# Substitutions in a minibinder against RNA 2',3'-cyclic phosphodiesterase

The target was RNA 2',3'-cyclic phosphodiesterase from Gammaproteobacteria.

Target sequence: MLRLFVGIELPESVRQALSLVREEHPAARWHGPEQLHLTLNFIGSVAPQVAEQMARALEAAPGPAFALQVEGVGYFGSPEQPRIFWAGVAESSPLRVLQRNLETRLLPLGLMPDERPYAPHITLARVRQGIPLQAWLQRYAQLSLPAFPVEHICLYVSRGGAQSVHYEVLQRFALV

Starting binder sequence: MDFSKMSDEELKKKIKELRALMYWNPGLADEVEEIYEKMYEYFKKRGNKELVEFVKKYYGRSL

Predicted starting complex, target first:
Amino acid sequence: MLRLFVGIELPESVRQALSLVREEHPAARWHGPEQLHLTLNFIGSVAPQVAEQMARALEAAPGPAFALQVEGVGYFGSPEQPRIFWAGVAESSPLRVLQRNLETRLLPLGLMPDERPYAPHITLARVRQGIPLQAWLQRYAQLSLPAFPVEHICLYVSRGGAQSVHYEVLQRFALV
Amino acid sequence: MDFSKMSDEELKKKIKELRALMYWNPGLADEVEEIYEKMYEYFKKRGNKELVEFVKKYYGRSL
Repeated sequence: MLRLFVGIELPESVRQALSLVREEHPAARWHGPEQLHLTLNFIGSVAPQVAEQMARALEAAPGPAFALQVEGVGYFGSPEQPRIFWAGVAESSPLRVLQRNLETRLLPLGLMPDERPYAPHITLARVRQGIPLQAWLQRYAQLSLPAFPVEHICLYVSRGGAQSVHYEVLQRFALV
Repeated sequence: MDFSKMSDEELKKKIKELRALMYWNPGLADEVEEIYEKMYEYFKKRGNKELVEFVKKYYGRSL
């Protein structure tokens, strides 16, 4: 079984810049630069034959190339169970169309999409409790990085244990 | 999380929230799947067939 997702890899300069917002805390596990990505679709665990079918479905370009800009920070979770600190991206119609096109292609192959609207973000840290969230949000509220071209997407496999998640690119697929 | 303090409707809502969290954040998949497994065992032990089938829809280990 392979645990898969589709995403956008970030240029080295963006990965390094995002790593600088890291603030060490016992209740936080920060992504290293190699773990940073923008998720498009979570597939989950599939048999290798299904993974191959999904890879073939992605070979025709799912949309045009476009520019993406990292902008702002936020979090998902509640005051009781904060889960994720993230970096945002500037609003992008091509990104939303791309995400929807990928959903449409993968649905017949067994994708189980979420019913909530797509909220693009780059996960920076997994957090449990007791982190001073407001200070971090205020410190990085004006985060803004230079735009970069998105010219391909990645099919990732997620590997690793409870201590460390490792993402490996199985295949890259060009945009037009 | 204490499942015994939640109604069936609250548990269904939580299952959906966990799926959304995992769907948009692949790095949480291991944590969410652990919670689903605990929910599945809890529902099974208490004979709640409806919630057993409900959490299985979201368990996400196979297509």

All structures and effects on binding were computed rather than measured, with each outcome reflecting how a predictive model judged the interface.

## Trial 1: R to L at position 19 and G to Q at position 27

In the starting design, the first reference, binder R19 hydrogen-bonded to the backbone of target M112, and the backbone of G27 to target R126 and Y167. Replacing them with leucine and glutamine was predicted to weaken binding greatly. The variant could not be placed confidently. A lost hydrogen bond or crowding at the former glycine could have been responsible, but neither substitution was tested alone.

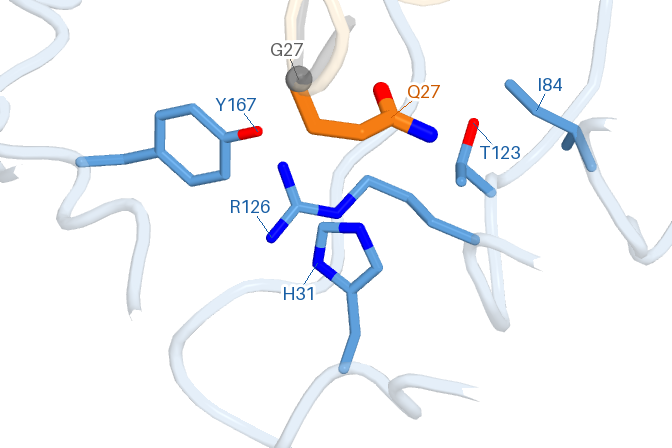
G to Q at position 27, overlaid on the reference pose near target R126 and Y167, with the old side chain gray, the new one orange and target residues blue. These views use one predicted model apiece and draw its polar contacts as dashes; the text follows the consensus of the predictions, so the two can differ.

## Trial 2: D to K at position 30

Lysine reversed the charge of D30, a residue in the binder's second helix that formed a salt bridge with target R3. The substitution was predicted to be harmless. K30 still lay against R3, and a new salt bridge between binder E17 and target R83 may have offset the loss.

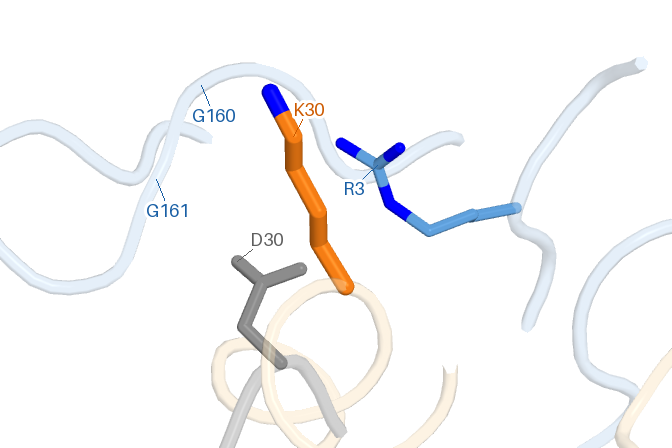
D to K at position 30, with target R3, G160 and G161.

## Trial 3: D to Q at position 30

Neutral glutamine replaced the same partner of target R3. Predicted binding stayed about the same. Q30 rested against target G161 instead, and together with the lysine result this suggested that the salt bridge was dispensable.

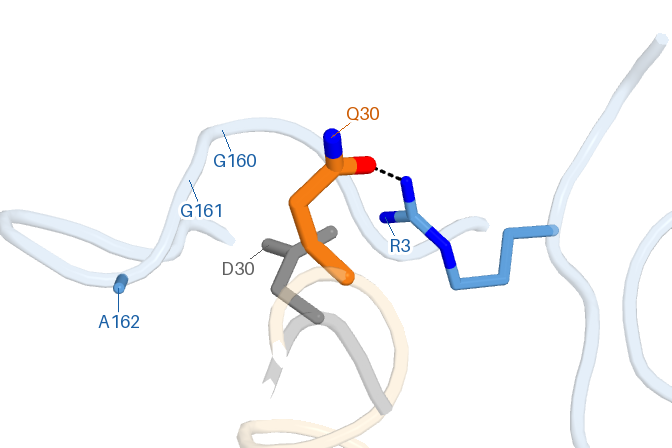
D to Q at position 30, with target R3 and G161.

## Trial 4: L to V at position 63

The binder's terminal leucine, which touched target V46, was shortened to valine. The predicted effect was neutral. V63 made no lasting contact, so this hydrophobic pairing probably contributed little.

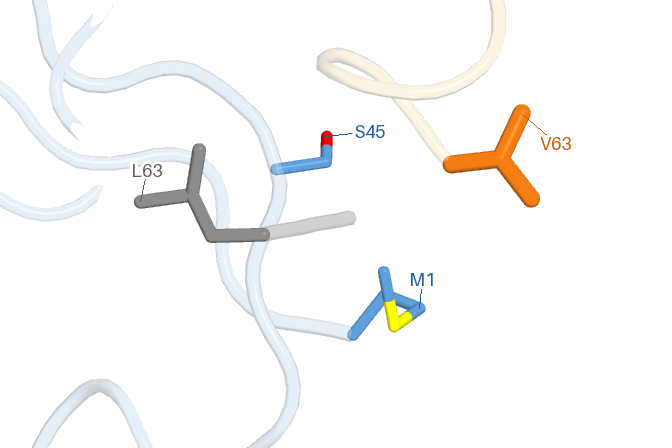
L to V at position 63 near target M1 and S45, with the old binder overlaid on the new pose.

## Trial 5: E to A at position 31

Binder E31, in the second helix, had no consistent target partner and was trimmed to alanine. The variant was expected to be a weaker binder. Its placement became uncertain, a result that the reference's contacts did not explain.

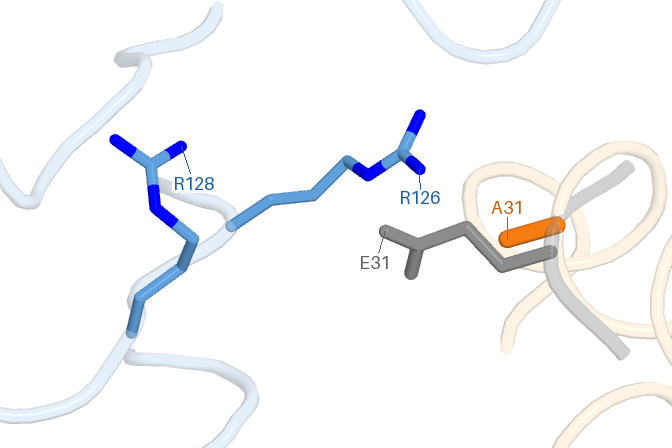
E to A at position 31, with target R126 and R128.

## Trial 6: R to Q at position 61

Glutamine removed the charge of R61, a residue in the binder's tail with no stable target contact. This was predicted to be harmless. Q61 only grazed target M1, consistent with a peripheral role.

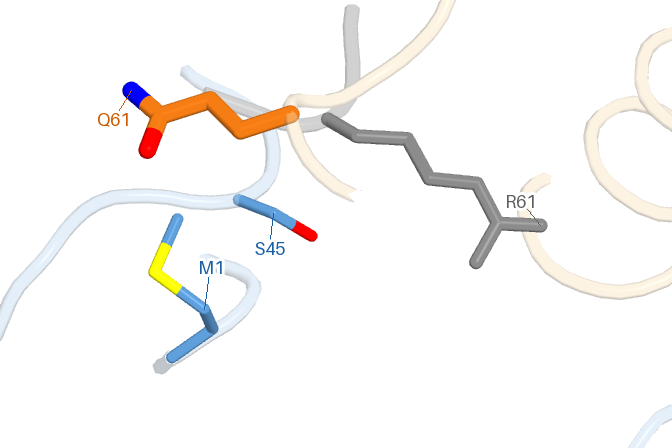
R to Q at position 61, with target M1 and S45.

## Trial 7: A to Q at position 20 and S to D at position 62

Binder A20, in the first helix, sat against target R116, while S62 brushed target M1 and S45. Introducing glutamine and aspartate together had a negative predicted effect. No reliable pose emerged, and the cost of added bulk at position 20 could not be separated from that of added charge at position 62.

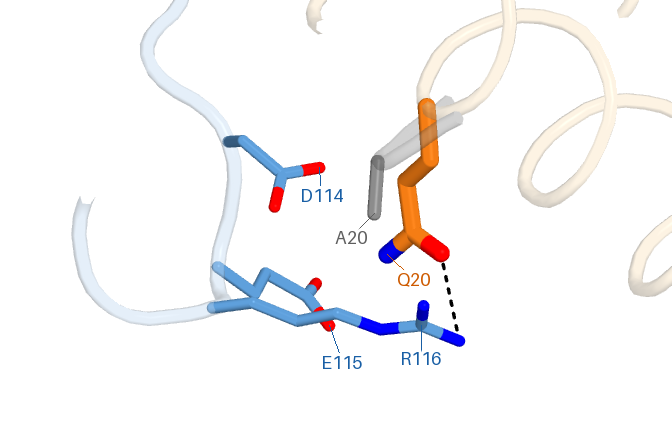
A to Q at position 20, with target D114, E115 and R116.

## Trial 8: Y to V at position 23

Valine replaced Y23, which lay near the end of the binder's first helix against target F42, P113 and D114. The substitution was predicted to strengthen binding, and the variant became the reference. V23 kept only the F42 contact. Its neighbour W24 moved from target D114 and Y118 to the hydrophobic F76 and I84, and gained a backbone hydrogen bond to target T123. A smaller nonpolar side chain may have let this segment settle more closely.

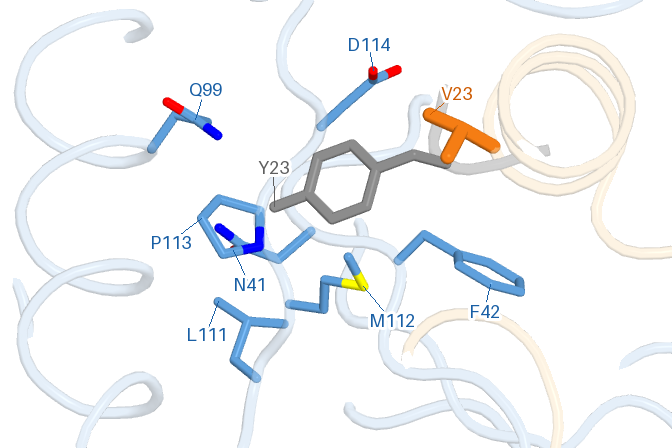
Y to V at position 23, with target F42, P113 and D114.

## Trial 9: N to Y at position 25

In the new reference, binder N25, between the first two helices, touched target I84 and T123 and hydrogen-bonded to Y167. Tyrosine here left predicted binding essentially unchanged. Y25 lay against target H31, I84 and R126, perhaps making up in contact area for the lost hydrogen bond.

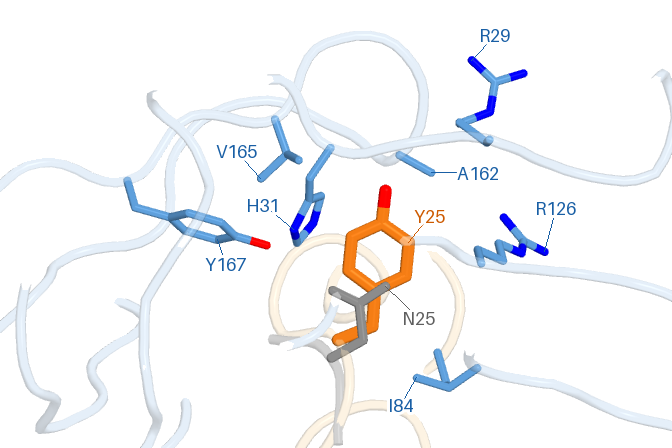
N to Y at position 25, with target H31, I84, R126 and Y167.

## Trial 10: V to S at position 23

Binder V23, resting on target F42, was exchanged for small, polar serine. The change was predicted to be harmful. S23 still reached F42, but a hydroxyl probably suited the aromatic ring less well than valine's methyl groups. Small size alone therefore seemed insufficient.

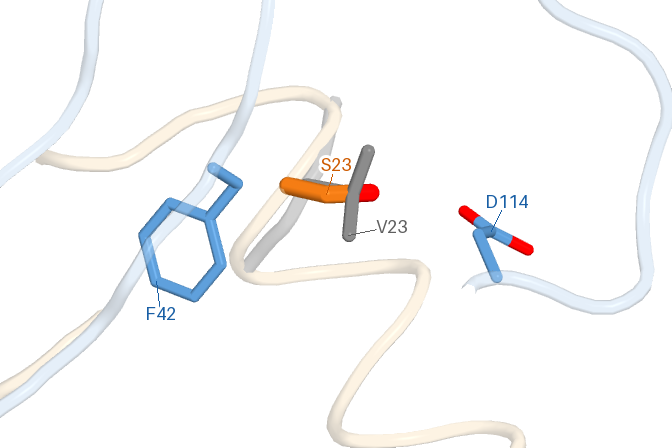
V to S at position 23, with target F42 and D114.

## Trial 11: K to S at position 16

Serine replaced K16, which reached from the binder's first helix to form a salt bridge with target E115. The predicted effect was negligible. S16 only skimmed target R116, suggesting that the ion pair added little, as is common where water competes for the charges.

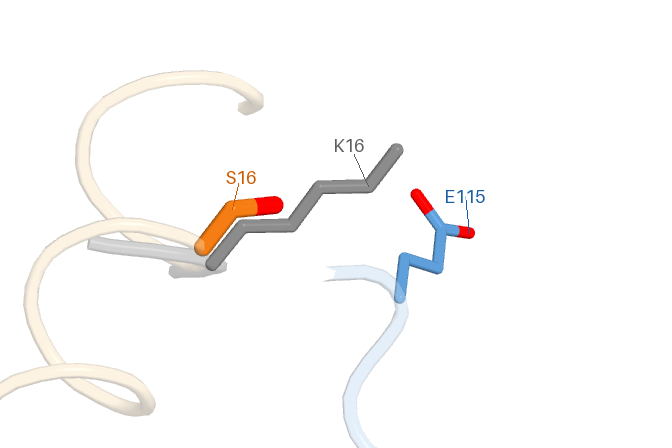
K to S at position 16, with target E115.

## Trial 12: E to D at position 31

In this reference, binder E31 formed a salt bridge with target R126 and touched A162. Aspartate kept the charge on a side chain one carbon shorter. The variant was expected to be a much weaker binder, and its pose was unresolved. Negative charge alone was apparently not enough; glutamate's reach or greater preference for helices may have mattered.

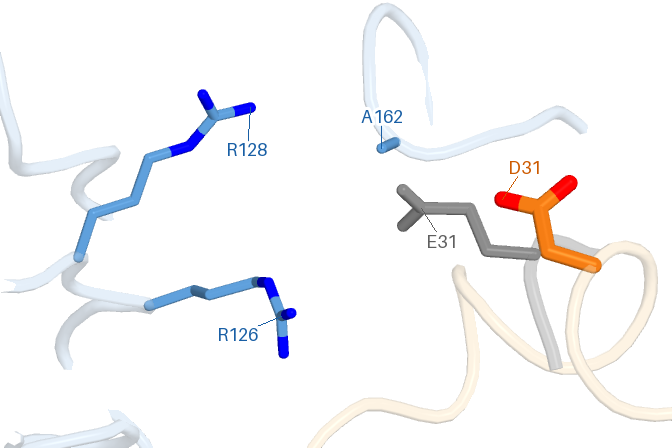
E to D at position 31, with target R126, R128 and A162.

## Trial 13: E to Y at position 31

The same glutamate, with its contacts to target R126 and A162, was replaced by tyrosine. This was predicted to weaken binding. Y31 found no steady partner, and binder W24 lost its contact with target I84. Together with alanine and aspartate, the result suggested a need for both length and negative charge.

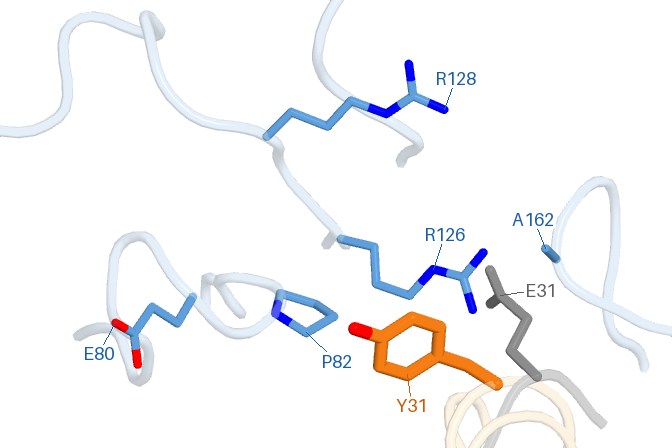
E to Y at position 31, with target R126, R128 and A162.

## Trial 14: N to D at position 25

Aspartate added a charge while preserving the shape of binder N25, which contacted target I84, T123 and Y167. The predicted effect was positive, and this variant became the reference. D25 retained those contacts and took over the salt bridge to target R126 from binder E31, while the backbone of binder G27 gained a hydrogen bond to the same arginine. A carboxylate here probably helped to anchor the turn between the helices.

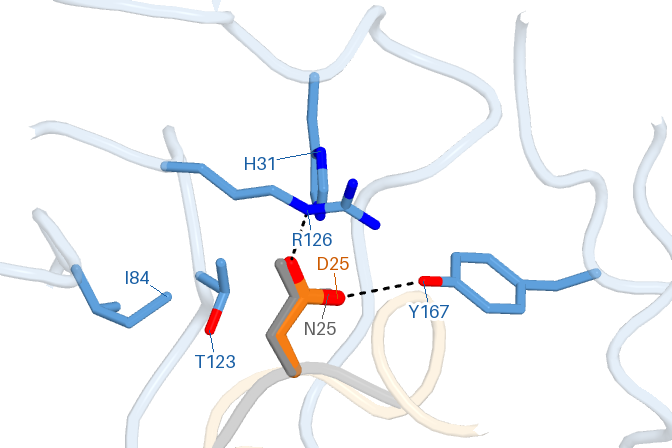
N to D at position 25, with target I84, T123, R126 and Y167.

## Trial 15: W to D at position 24

Binder W24 leaned on target F76 and I84, and its backbone hydrogen-bonded to target H121 and T123. Replacing it with aspartate was predicted to be harmless, though not an improvement, so tryptophan stayed. D24 kept the backbone bonds and the F76 contact and formed salt bridges with target R83 and R116. These may have balanced the loss of the ring and of binder D25's contacts with target T123 and Y167.

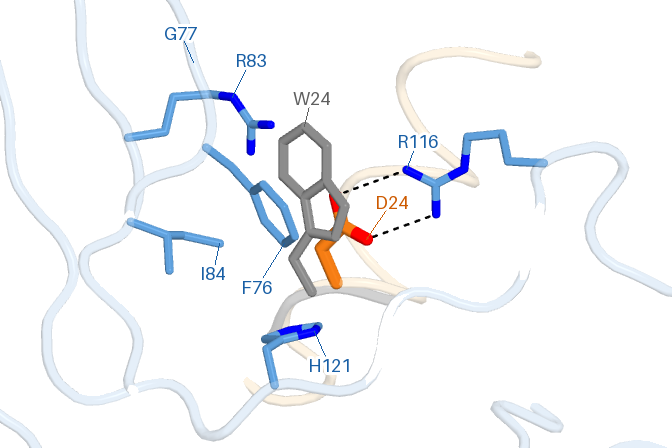
W to D at position 24, with target F76, R83, I84 and R116.

## Trial 16: D to K at position 30 and S to M at position 62

Lysine replaced binder D30, which was salt-bridged to target R3, and methionine replaced S62, which now had no persistent contact. The pair was predicted to be helpful and was carried into the reference. K30 lay against R3, while M62 lightly touched target S45 and A47. These modest contacts did not explain the gain. Lysine alone had been neutral in an earlier background, and neither substitution could be credited separately.

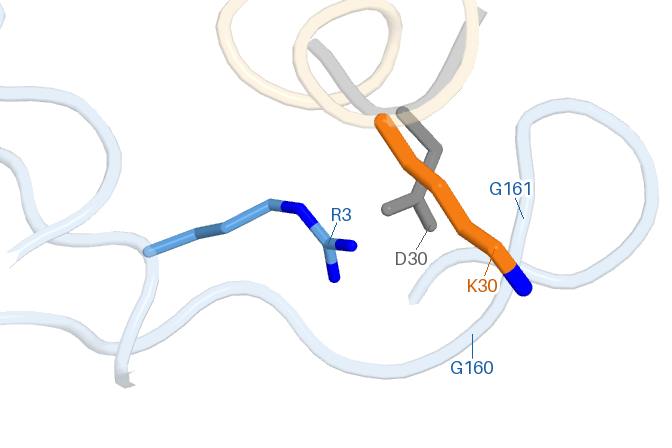
D to K at position 30, with target R3, G160 and G161.

## Trial 17: M to N at position 62

Polar asparagine replaced binder M62, which had glancing contacts with target S45 and A47. Little change in binding was predicted, and the reference was retained. N62 had no regular partner, so the preceding gain probably did not require methionine specifically.

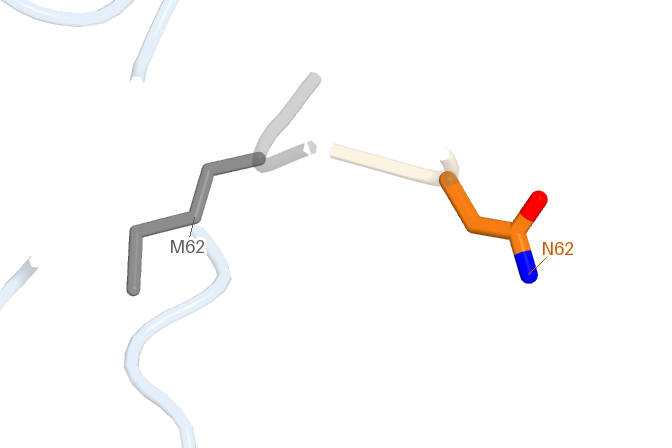
M to N at position 62, with the old binder overlaid on the new pose.

## The resulting design and the target's preferences

The best design came from trial 16 and was expected to be a far stronger binder than the start. It carried Y to V at position 23, N to D at position 25, D to K at position 30 and S to M at position 62.

Final binder sequence: MDFSKMSDEELKKKIKELRALMVWDPGLAKEVEEIYEKMYEYFKKRGNKELVEFVKKYYGRML

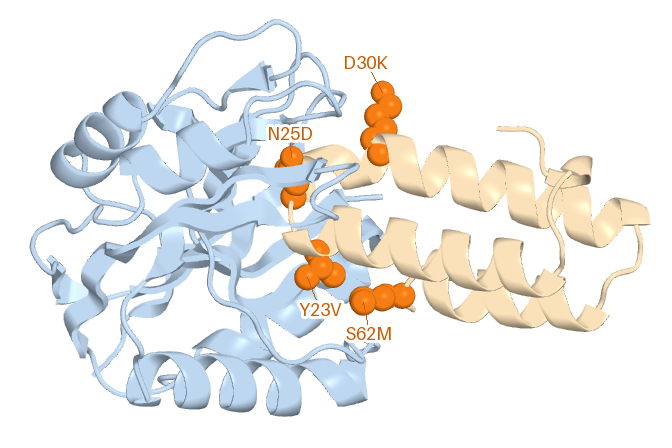
The final complex, with the target pale blue, the binder pale orange and side chains that differ from the start as orange spheres.

The predictions favored an interface centred on the turn between the binder's first two helices. Binder M22, V23, P26 and A29 gathered around target F42, with compact, nonpolar valine preferred to tyrosine or serine at position 23. Aspartate was best at position 25, pairing with target R126 and Y167. Position 24 accepted tryptophan or aspartate, both preserving backbone bonds to target H121 and T123. Binder R19 and Y58 met target M112, and binder E33 met target R3 and S45, although none was varied alone.

The predictions also favored keeping E31 despite its sparse contacts, and avoiding alanine, tyrosine and especially aspartate there. They argued against combining L19 with Q27, or Q20 with D62. Binder positions 16, 30 and 61 to 63 tolerated every single substitution tried and appeared to offer the most freedom.